Designing a nanobody against the Trichococcus pathogenicity locus protein

The target is the pathogenicity locus protein from Trichococcus, or possibly one domain of it: MNDLQKIPGVGPKMAADLQFLGINRIEDLRDKDPMELYERLCRMTGHRQDPCVLYVFRCAVYYATEKNPEPDKLKWWNWKTEAEPVLSCQKKGDDGNPKKG

The starting binder is a nanobody, numbered sequentially along its chain: QVKLQQSGGGLVQPGGSLRLSCAASESVPGFNVMGWYRQAPGNQRELVATINNGGNAYYADSVKGRFTISRDNAKNTVYLQMNNLEPGDTAVYYCNLLIDLPGGGYERYWGQGTQVTVSS

This is the structural model for those sequences.
């Protein structure tokens, strides 16, 4: 199993996207800006990614950085800004996302 | 000033195969992706496949299972093996190199384009 898949919200597809970005181990995330990672993925794949990807990246950087993580901050859907609806993430069926409903 | 030299392409019948090559004029230090975009008449240029310098690849849904991208870092060359070609694959294929820069930003380079035509 990929080390990255220990991160909440990161399944096989998200781990592959992170590896595509050059993130191969959890510690590679510690100096990364989640928005910059998201923009790189959009740029390198040639299209805008689902906003859930950004939420997962925010959670992942926190997970990789925080020594005493707060349980609520390990829930990637809590990293949404108020302007981004949660329902769009559910439509993707993203690997590593919590199952909904 | 990295230059990309493409080769390959041509006319093929549906179901056929082609292999495209693209060589960069110099090695690129640091993280980068090389790959292929394509543009059919009247359409915007779209991603086909890309591969980073570590060998991780990304494919457009329309080509998954039919195309394989590979990379030889020693030769600064990327290859696209295109199998089971369909008329919808007809386009000019452009090699692309995208380089992440230290301190943020990026550079993008394009090859000259190679026509691929799938017609009976």
């Amino acid at each position: 199993m990929n080390d990255l898949q220990k991160i909440p919200g990161v399944g096989p597809k998200m781990a592959a996207d992170l590896q595509f970005l050059g993130i191969n181990r959890i510690e590679d995330l510690r100096d990364k800006d989640p928005m910059e990672l998201y923009e790189r993925l959009c740029r390198m794949t040639g299209h805008r990614q689902d906003p859930c990807v950004l939420y997962v990246f925010r959670c992942a950087v926190y997970y990789a950085t925080e020594k005493n993580p707060e349980p609520d901050k390990l829930k990637w859907w809590n990293w949404k800004t108020e302007a981004e609806p949660v329902l769009s993430c559910q439509k993707k069926g993203d690997d590593g996302n919590p199952k909904k409903g | 000033q990295v230059k990309l030299q493409q080769s390959g392409g041509g006319l093929v019948q549906p179901g056929g195969s082609l292999r495209l090559s693209c060589a960069a004029s110099e090695s690129v230090p640091g993280f980068n992706v090389m790959g292929w975009y394509r543009q059919a008449p009247g359409n915007q240029r779209e991603l086909v496949a890309t591969i980073n310098n570590g060998g991780n690849a990304y494919y457009a849904d329309s080509v998954k299972g039919r195309f394989t991208i590979s990379r030889d870092n020693a030769k600064n060359t990327v290859y696209l093996q295109m199998n089971n070609l369909e008329p919808g694959d007809t386009a000019v294929y452009y090699c692309n190199l995208l380089i992440d820069l230290p301190g943020g930003g990026y550079e993008r380079y394009w090859g000259q384009g190679t026509q691929v035509t799938v017609s009976s």

All structures and outcomes here are computed predictions, not experimental measurements.

The first round makes the substitutions Y58L/R108Q. The binder's Tyr58, in CDR2, rests against the target's Phe20 and Thr45, while Arg108 in CDR3 only grazes the target's Arg43. Does this variant enhance predicted binding? Yes, by a large margin. Leu58 lies against the target's Ala16 and Phe20, and Gln108 still grazes Arg43. The binder's framework Tyr37 now touches Thr45 and Gly46 and hydrogen-bonds to the Gly46 backbone. The smaller leucine may let the framework settle closer, though removing a positive charge near Arg43 could also help. This design becomes the reference, the best so far, on which later rounds build.

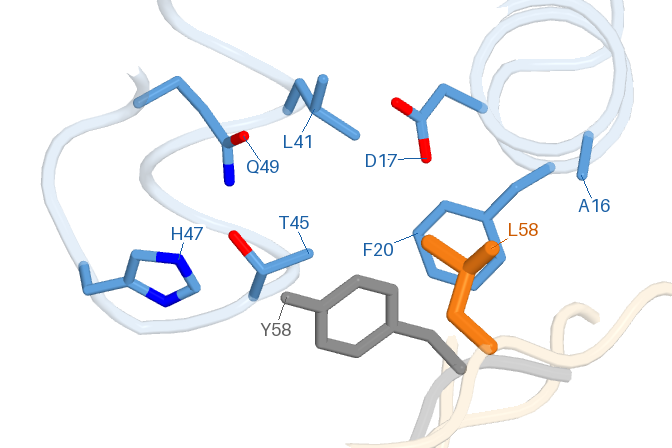
Y58L near the target's Ala16, Phe20 and Thr45, with the old side chain gray, the new one orange and target residues blue. Each close-up shows one of several predicted models, with close polar atoms joined by dashes; the text counts only contacts that most of the models share.

Next is L98Y/D100E, in CDR3. Leu98 touches the target's Arg43 and Met44, and Asp100 forms salt bridges with Arg40 and Arg43. Might this variant be expected to bind more poorly? No, it should bind better. Tyr98 keeps the Met44 contact and hydrogen-bonds to Arg43, Glu100 pairs with Arg40 alone, and the binder's Tyr37 gains a hydrogen bond to the Met44 backbone. Giving each arginine its own partner may help, though neither substitution is tested alone. Both are carried forward in the new reference.

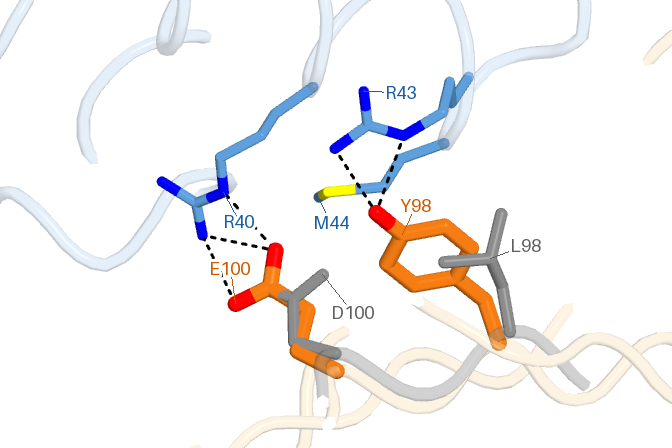
L98Y/D100E beside the target's Arg40, Arg43 and Met44.

F31R/V33A changes CDR1, where Phe31 contacts the target's Leu21 and Met44, and Val33 contacts Phe20 and Met44. Does the variant gain or lose predicted affinity against the reference? It loses affinity. Arg31 hydrogen-bonds to the Leu21 backbone but sits close to the target's Arg40, and Ala33 reaches only Phe20. Charge repulsion and lost hydrophobic cover over Met44 are both plausible costs, and the reference stands.

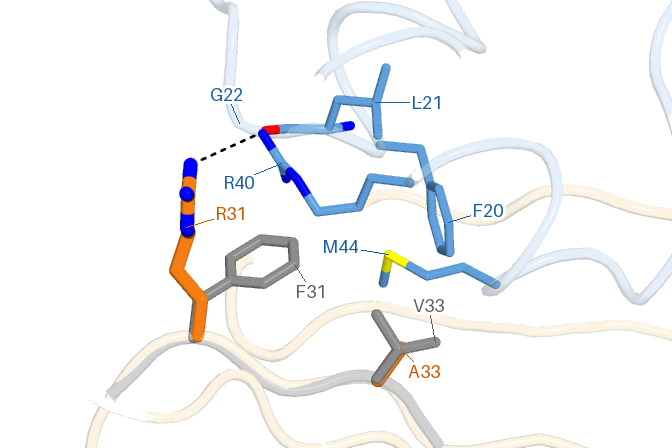
F31R/V33A with the target's Phe20, Leu21, Arg40 and Met44.

In the reference, CDR2's Asn52 touches the target's Phe20 and hydrogen-bonds to the backbone of Gln19 and Phe20, while Glu100 pairs with Arg40. Is N52Q/E100D predicted to bind more tightly? No, binding should be much weaker. The variant has no reliable modelled placement, so its contacts are unknown. Both substitutions preserve chemistry but alter length, suggesting that reach matters at one or both sites.

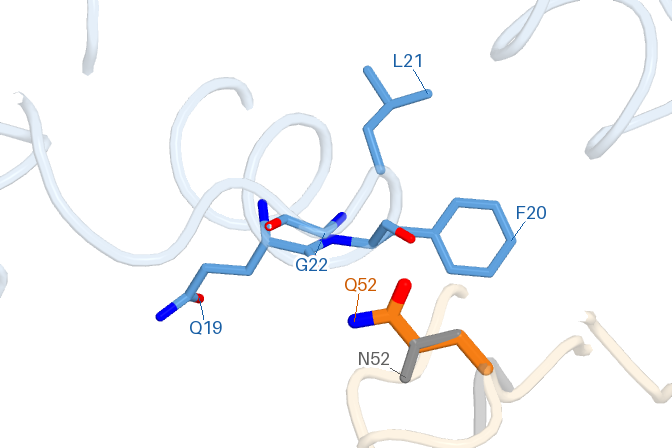
N52Q laid onto the reference pose, near the target's Gln19 and Phe20.

V33F/Y98D replaces the valine on the target's Phe20 and Met44 and the tyrosine on Arg43 and Met44. Is predicted binding better afterwards, or not? It's far worse. Phe33 touches Phe20, Arg40 and Met44, and Asp98 forms salt bridges with both arginines, which looks attractive. But the binder's Phe31 loses Met44, and its Tyr37 loses Thr45 and the hydrogen bond to Gly46. The bulky ring may crowd its neighbors, or the aspartate may be costly to bury beside Met44.

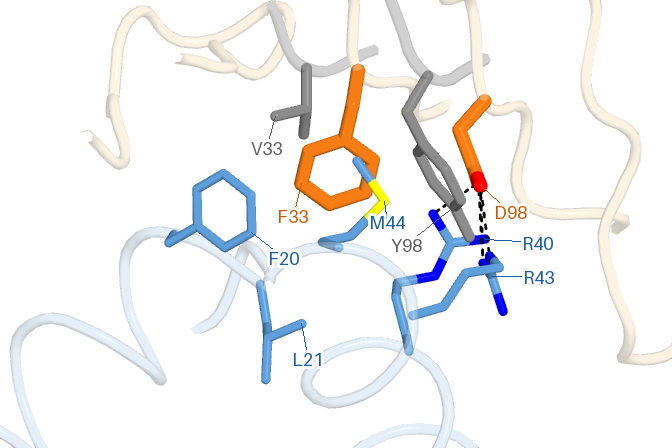
V33F/Y98D among the target's Phe20, Arg40, Arg43 and Met44.

Y98R/E100L alters the residues that hydrogen-bond to the target's Arg43 and pair with its Arg40. Does it enhance modelled binding? No, it reduces binding sharply, and the binder cannot be placed with any certainty. Adding a positive charge and removing a negative one probably suits this arginine-rich patch poorly.

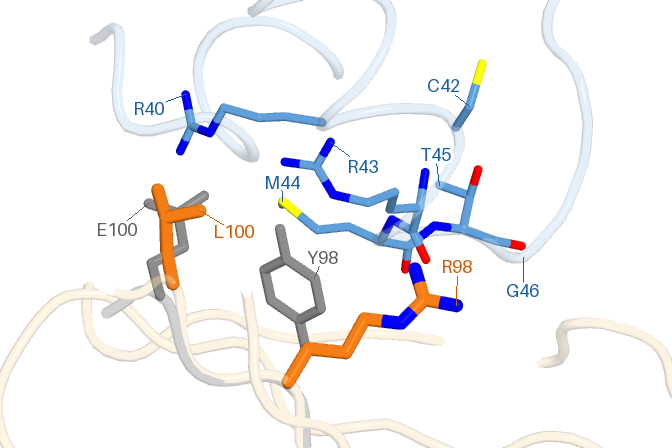
Y98R/E100L laid onto the reference pose, by the target's Arg40, Arg43 and Met44.

Phe31 sits on the target's Leu21 and Met44, and Thr50, in CDR2, sits on Phe20. Might F31Y/T50I be expected to bind more poorly? Yes, much more poorly. Tyr31 keeps Met44 and hydrogen-bonds to the Phe20 backbone but gives up Leu21. Ile50 spreads across Phe20, Met44 and Thr45, while the binder's Tyr37 loses Gly46. The added bulk may lift the framework away, a cost the new contacts apparently cannot repay.

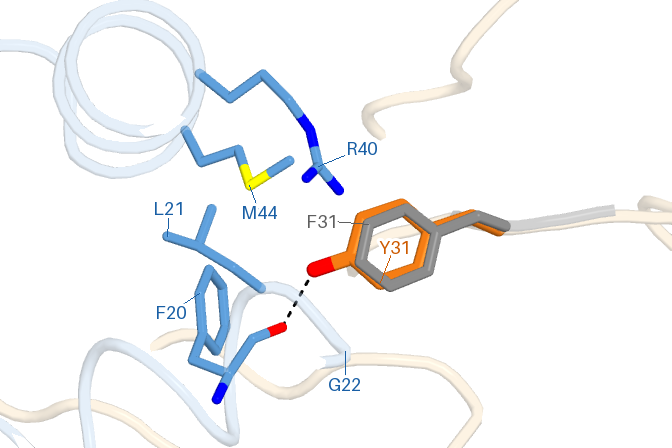
F31Y near the target's Phe20, Leu21 and Met44.

F31W/Y106D swaps the phenylalanine on the target's Leu21 and Met44, along with the CDR3 tyrosine that leans on Arg43. Does predicted affinity rise or fall? It falls steeply, with no trustworthy pose. An aspartate near Arg43 sounds favorable, so the tryptophan's size is a natural suspect, but no contacts are available to separate the two.

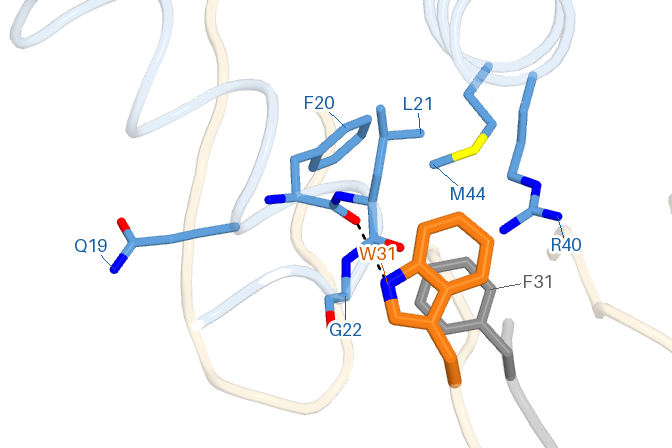
F31W with the target's Leu21, Gly22, Arg40 and Met44.

Y98L/Y106A replaces two tyrosines that meet the target's Arg43, the first of which also covers Met44. Is this variant predicted to bind more tightly than the reference? No, binding is essentially unchanged. Leu98 touches Arg43 and Met44, and Ala106 only brushes Arg43. The binder's Tyr37 loses its hydrogen bond to Met44, but Glu100 now lies against Arg40 and Met44, perhaps compensating. Neither tyrosine seems indispensable, although the reference keeps both.

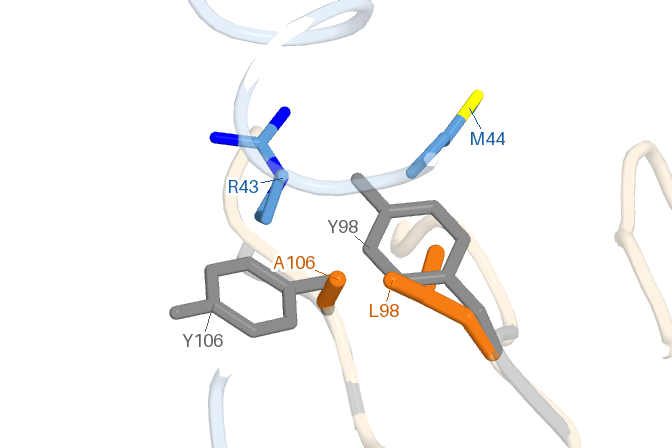
Y98L/Y106A by the target's Arg43 and Met44, with the reference binder laid onto the new pose.

Thr50 contacts the target's Phe20, and Tyr98 contacts Arg43 and Met44. Is computed binding better after T50F/Y98I, or not? It's much worse, and no dependable binding arrangement emerges. Position 98 accepts leucine, so crowding by the ring at 50 seems likely, though isoleucine's branching near the backbone could also fit badly.

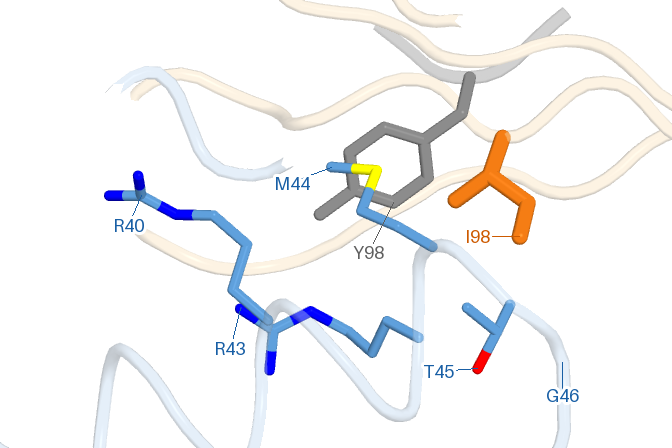
Y98I near the target's Arg40, Arg43 and Met44.

T50A/E100D shortens both the residue on the target's Phe20 and the acid paired with Arg40. Does it enhance predicted binding? No, it greatly reduces it. Ala50 still touches Phe20 and Asp100 still bridges to Arg40, but the binder's Leu58 loses Ala16 and its Tyr37 loses the hydrogen bond to Gly46. The shorter side chains may subtly change how the binder sits, though these contacts only partly explain so large a drop.

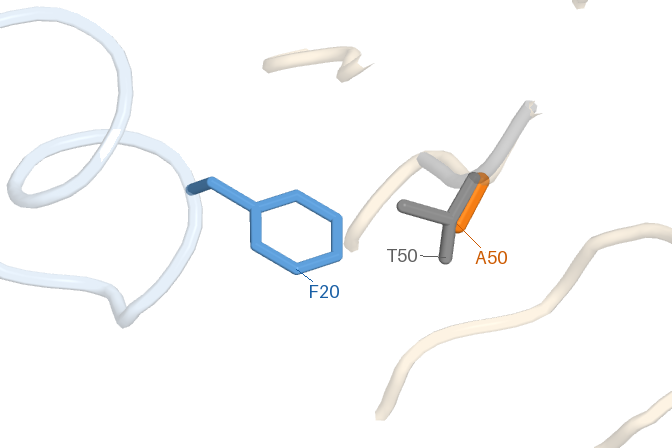
T50A beside the target's Phe20, with the reference binder laid onto the new pose.

F31I/L58Y changes the ring on the target's Leu21 and Met44 and the leucine on Ala16 and Phe20. Might this variant be expected to bind more poorly? Yes, far poorer binding is expected, and its position on the target is uncertain. Restoring the original tyrosine may undo the first round's gain, and isoleucine may not fill the space Phe31 occupies.

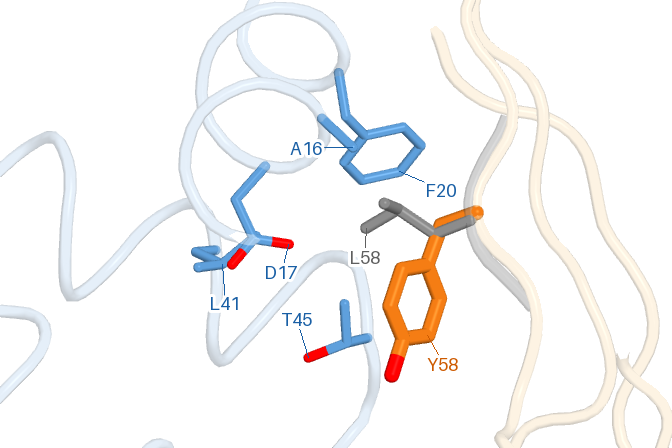
L58Y laid onto the reference pose, near the target's Ala16, Phe20 and Thr45.

F31N/I51V replaces Phe31, on the target's Leu21 and Met44, and CDR2's Ile51, which only skims Phe20. Is modelled affinity gained or lost? Much of it is lost. Val51 still skims Phe20, but Asn31 makes no lasting contact. The pose shifts, and the binder's Tyr37 loses its Met44 hydrogen bond and its packing against Gly46. Losing a hydrophobic anchor at 31 is the likelier cause, although trimming 51 could affect the nanobody's own packing.

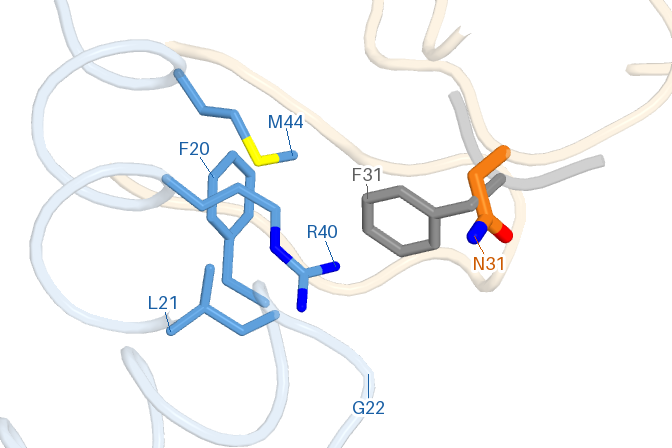
F31N with the target's Leu21, Arg40 and Met44.

Val33 lies against the target's Phe20 and Met44, and Glu100 pairs with Arg40. Is V33L/E100Y predicted to bind more tightly? No, far more weakly, and without a convincing pose. Tyrosine cannot form the salt bridge, and leucine may be too large for the valine's place.

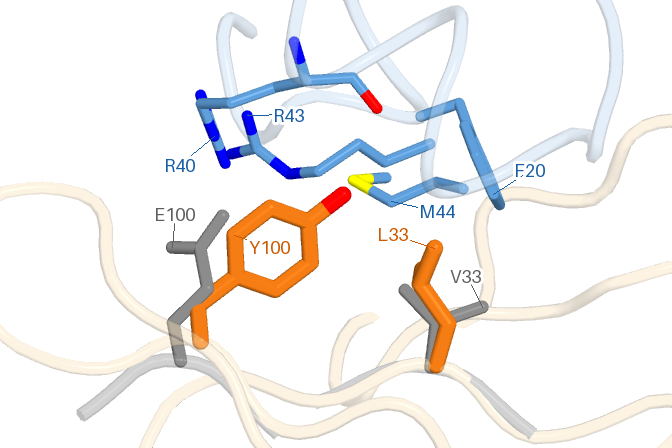
V33L/E100Y laid onto the reference pose, by the target's Phe20, Arg40, Arg43 and Met44.

N56D/Y98R alters the CDR2 asparagine touching the target's Gln19 and the tyrosine on Arg43 and Met44. Is predicted binding better, or not? It's far worse. The binder adopts a different pose, with Arg98 pairing with the target's Asp17 and touching Phe20, and Asp56 just reaching Arg43 and Met44. The new charges seem to favor an orientation that suits them at the expense of the original fit.

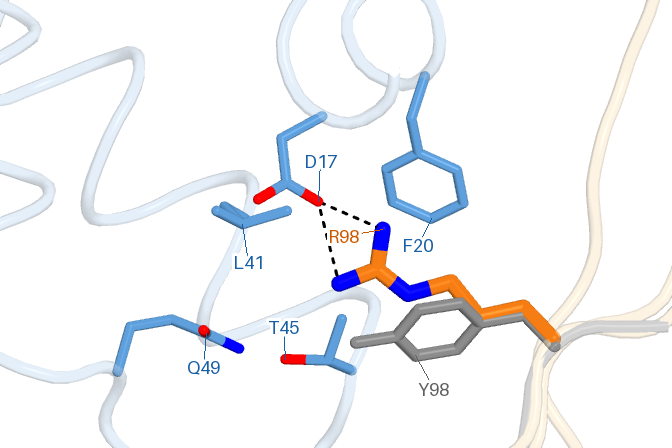
Y98R near the target's Asp17 and Phe20, with the reference binder laid onto the new pose.

Phe31 covers the target's Leu21 and Met44, and Tyr106 rests on Arg43. Does F31R/Y106F enhance computed binding? No, it reduces binding heavily, leaving the pose unresolved. Arg31 may again be repelled by the target's Arg40, but why this pair fares worse than F31R/V33A is unexplained.

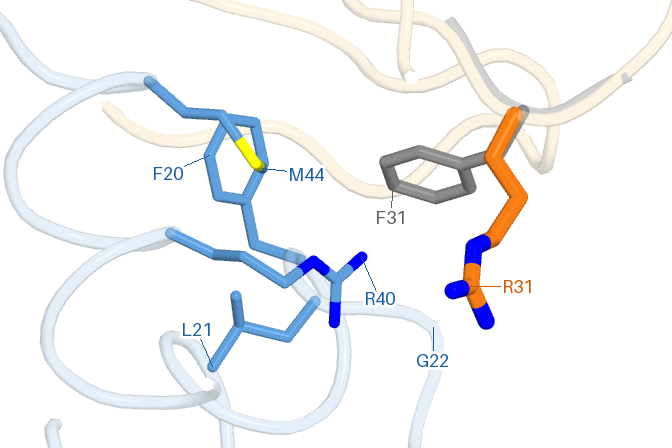
F31R laid onto the reference pose, near the target's Leu21, Arg40 and Met44.

L58K/E100D changes the leucine on the target's Ala16 and Phe20 and the glutamate paired with Arg40. Might it be expected to bind more poorly? Yes, substantially, and no credible pose is found. Lysine probably suits the leucine's nonpolar site badly, and the shorter acid may add to the loss.

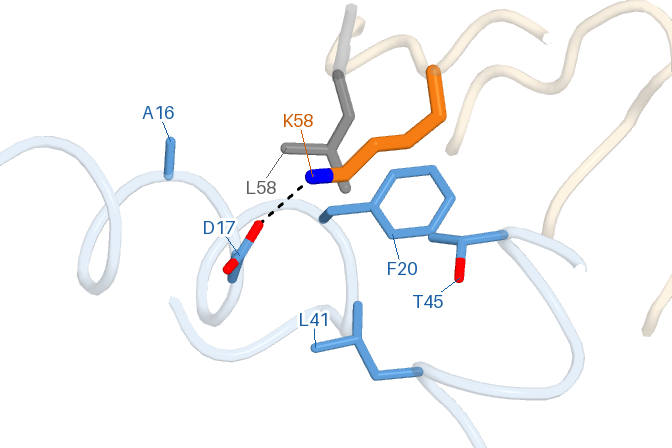
L58K near the target's Ala16, Asp17 and Phe20.

The best design overall is the second round's, carrying Y58L/L98Y/D100E/R108Q. It has a confidently modelled interface and is predicted to bind far better than the starting nanobody: QVKLQQSGGGLVQPGGSLRLSCAASESVPGFNVMGWYRQAPGNQRELVATINNGGNALYADSVKGRFTISRDNAKNTVYLQMNNLEPGDTAVYYCNLYIELPGGGYEQYWGQGTQVTVSS

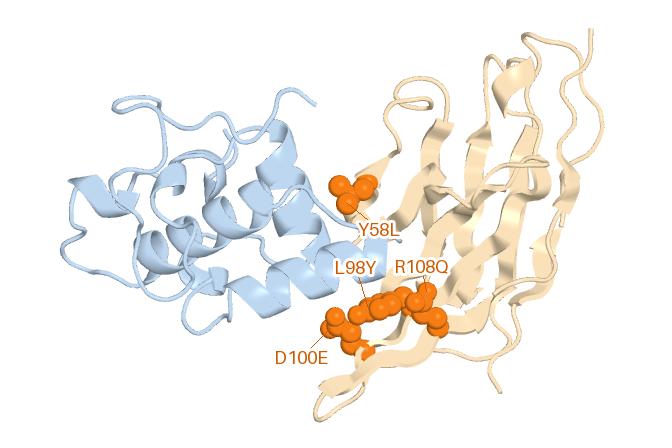
The final complex, with the target pale blue, the binder pale orange and side chains that differ from the start as orange spheres.

Because substitutions always come in pairs, lessons about single positions remain inferences. The predictions favor snug, largely hydrophobic cover over the target's Phe20, Leu21 and Met44, with phenylalanine at binder position 31, valine at 33, threonine at 50 and leucine at 58. Polar groups secure the edges: the binder's Asn52 bonds to the backbone of Gln19 and Phe20, and its Tyr37 to that of Met44 and Gly46. Tyr37 is never substituted, but its contacts grow in both improvements and erode in several losses.

By the target's Arg40 and Arg43, the predictions favor an acid at binder position 100, preferably glutamate, and tyrosine or leucine at 98, while 106 appears able to do without its ring. They argue against positive charge at 31, 58 or 98, an acid at 98, resizing 33 or 50, and new contacts that come at the cost of the framework's close fit against the target's Thr45 and Gly46.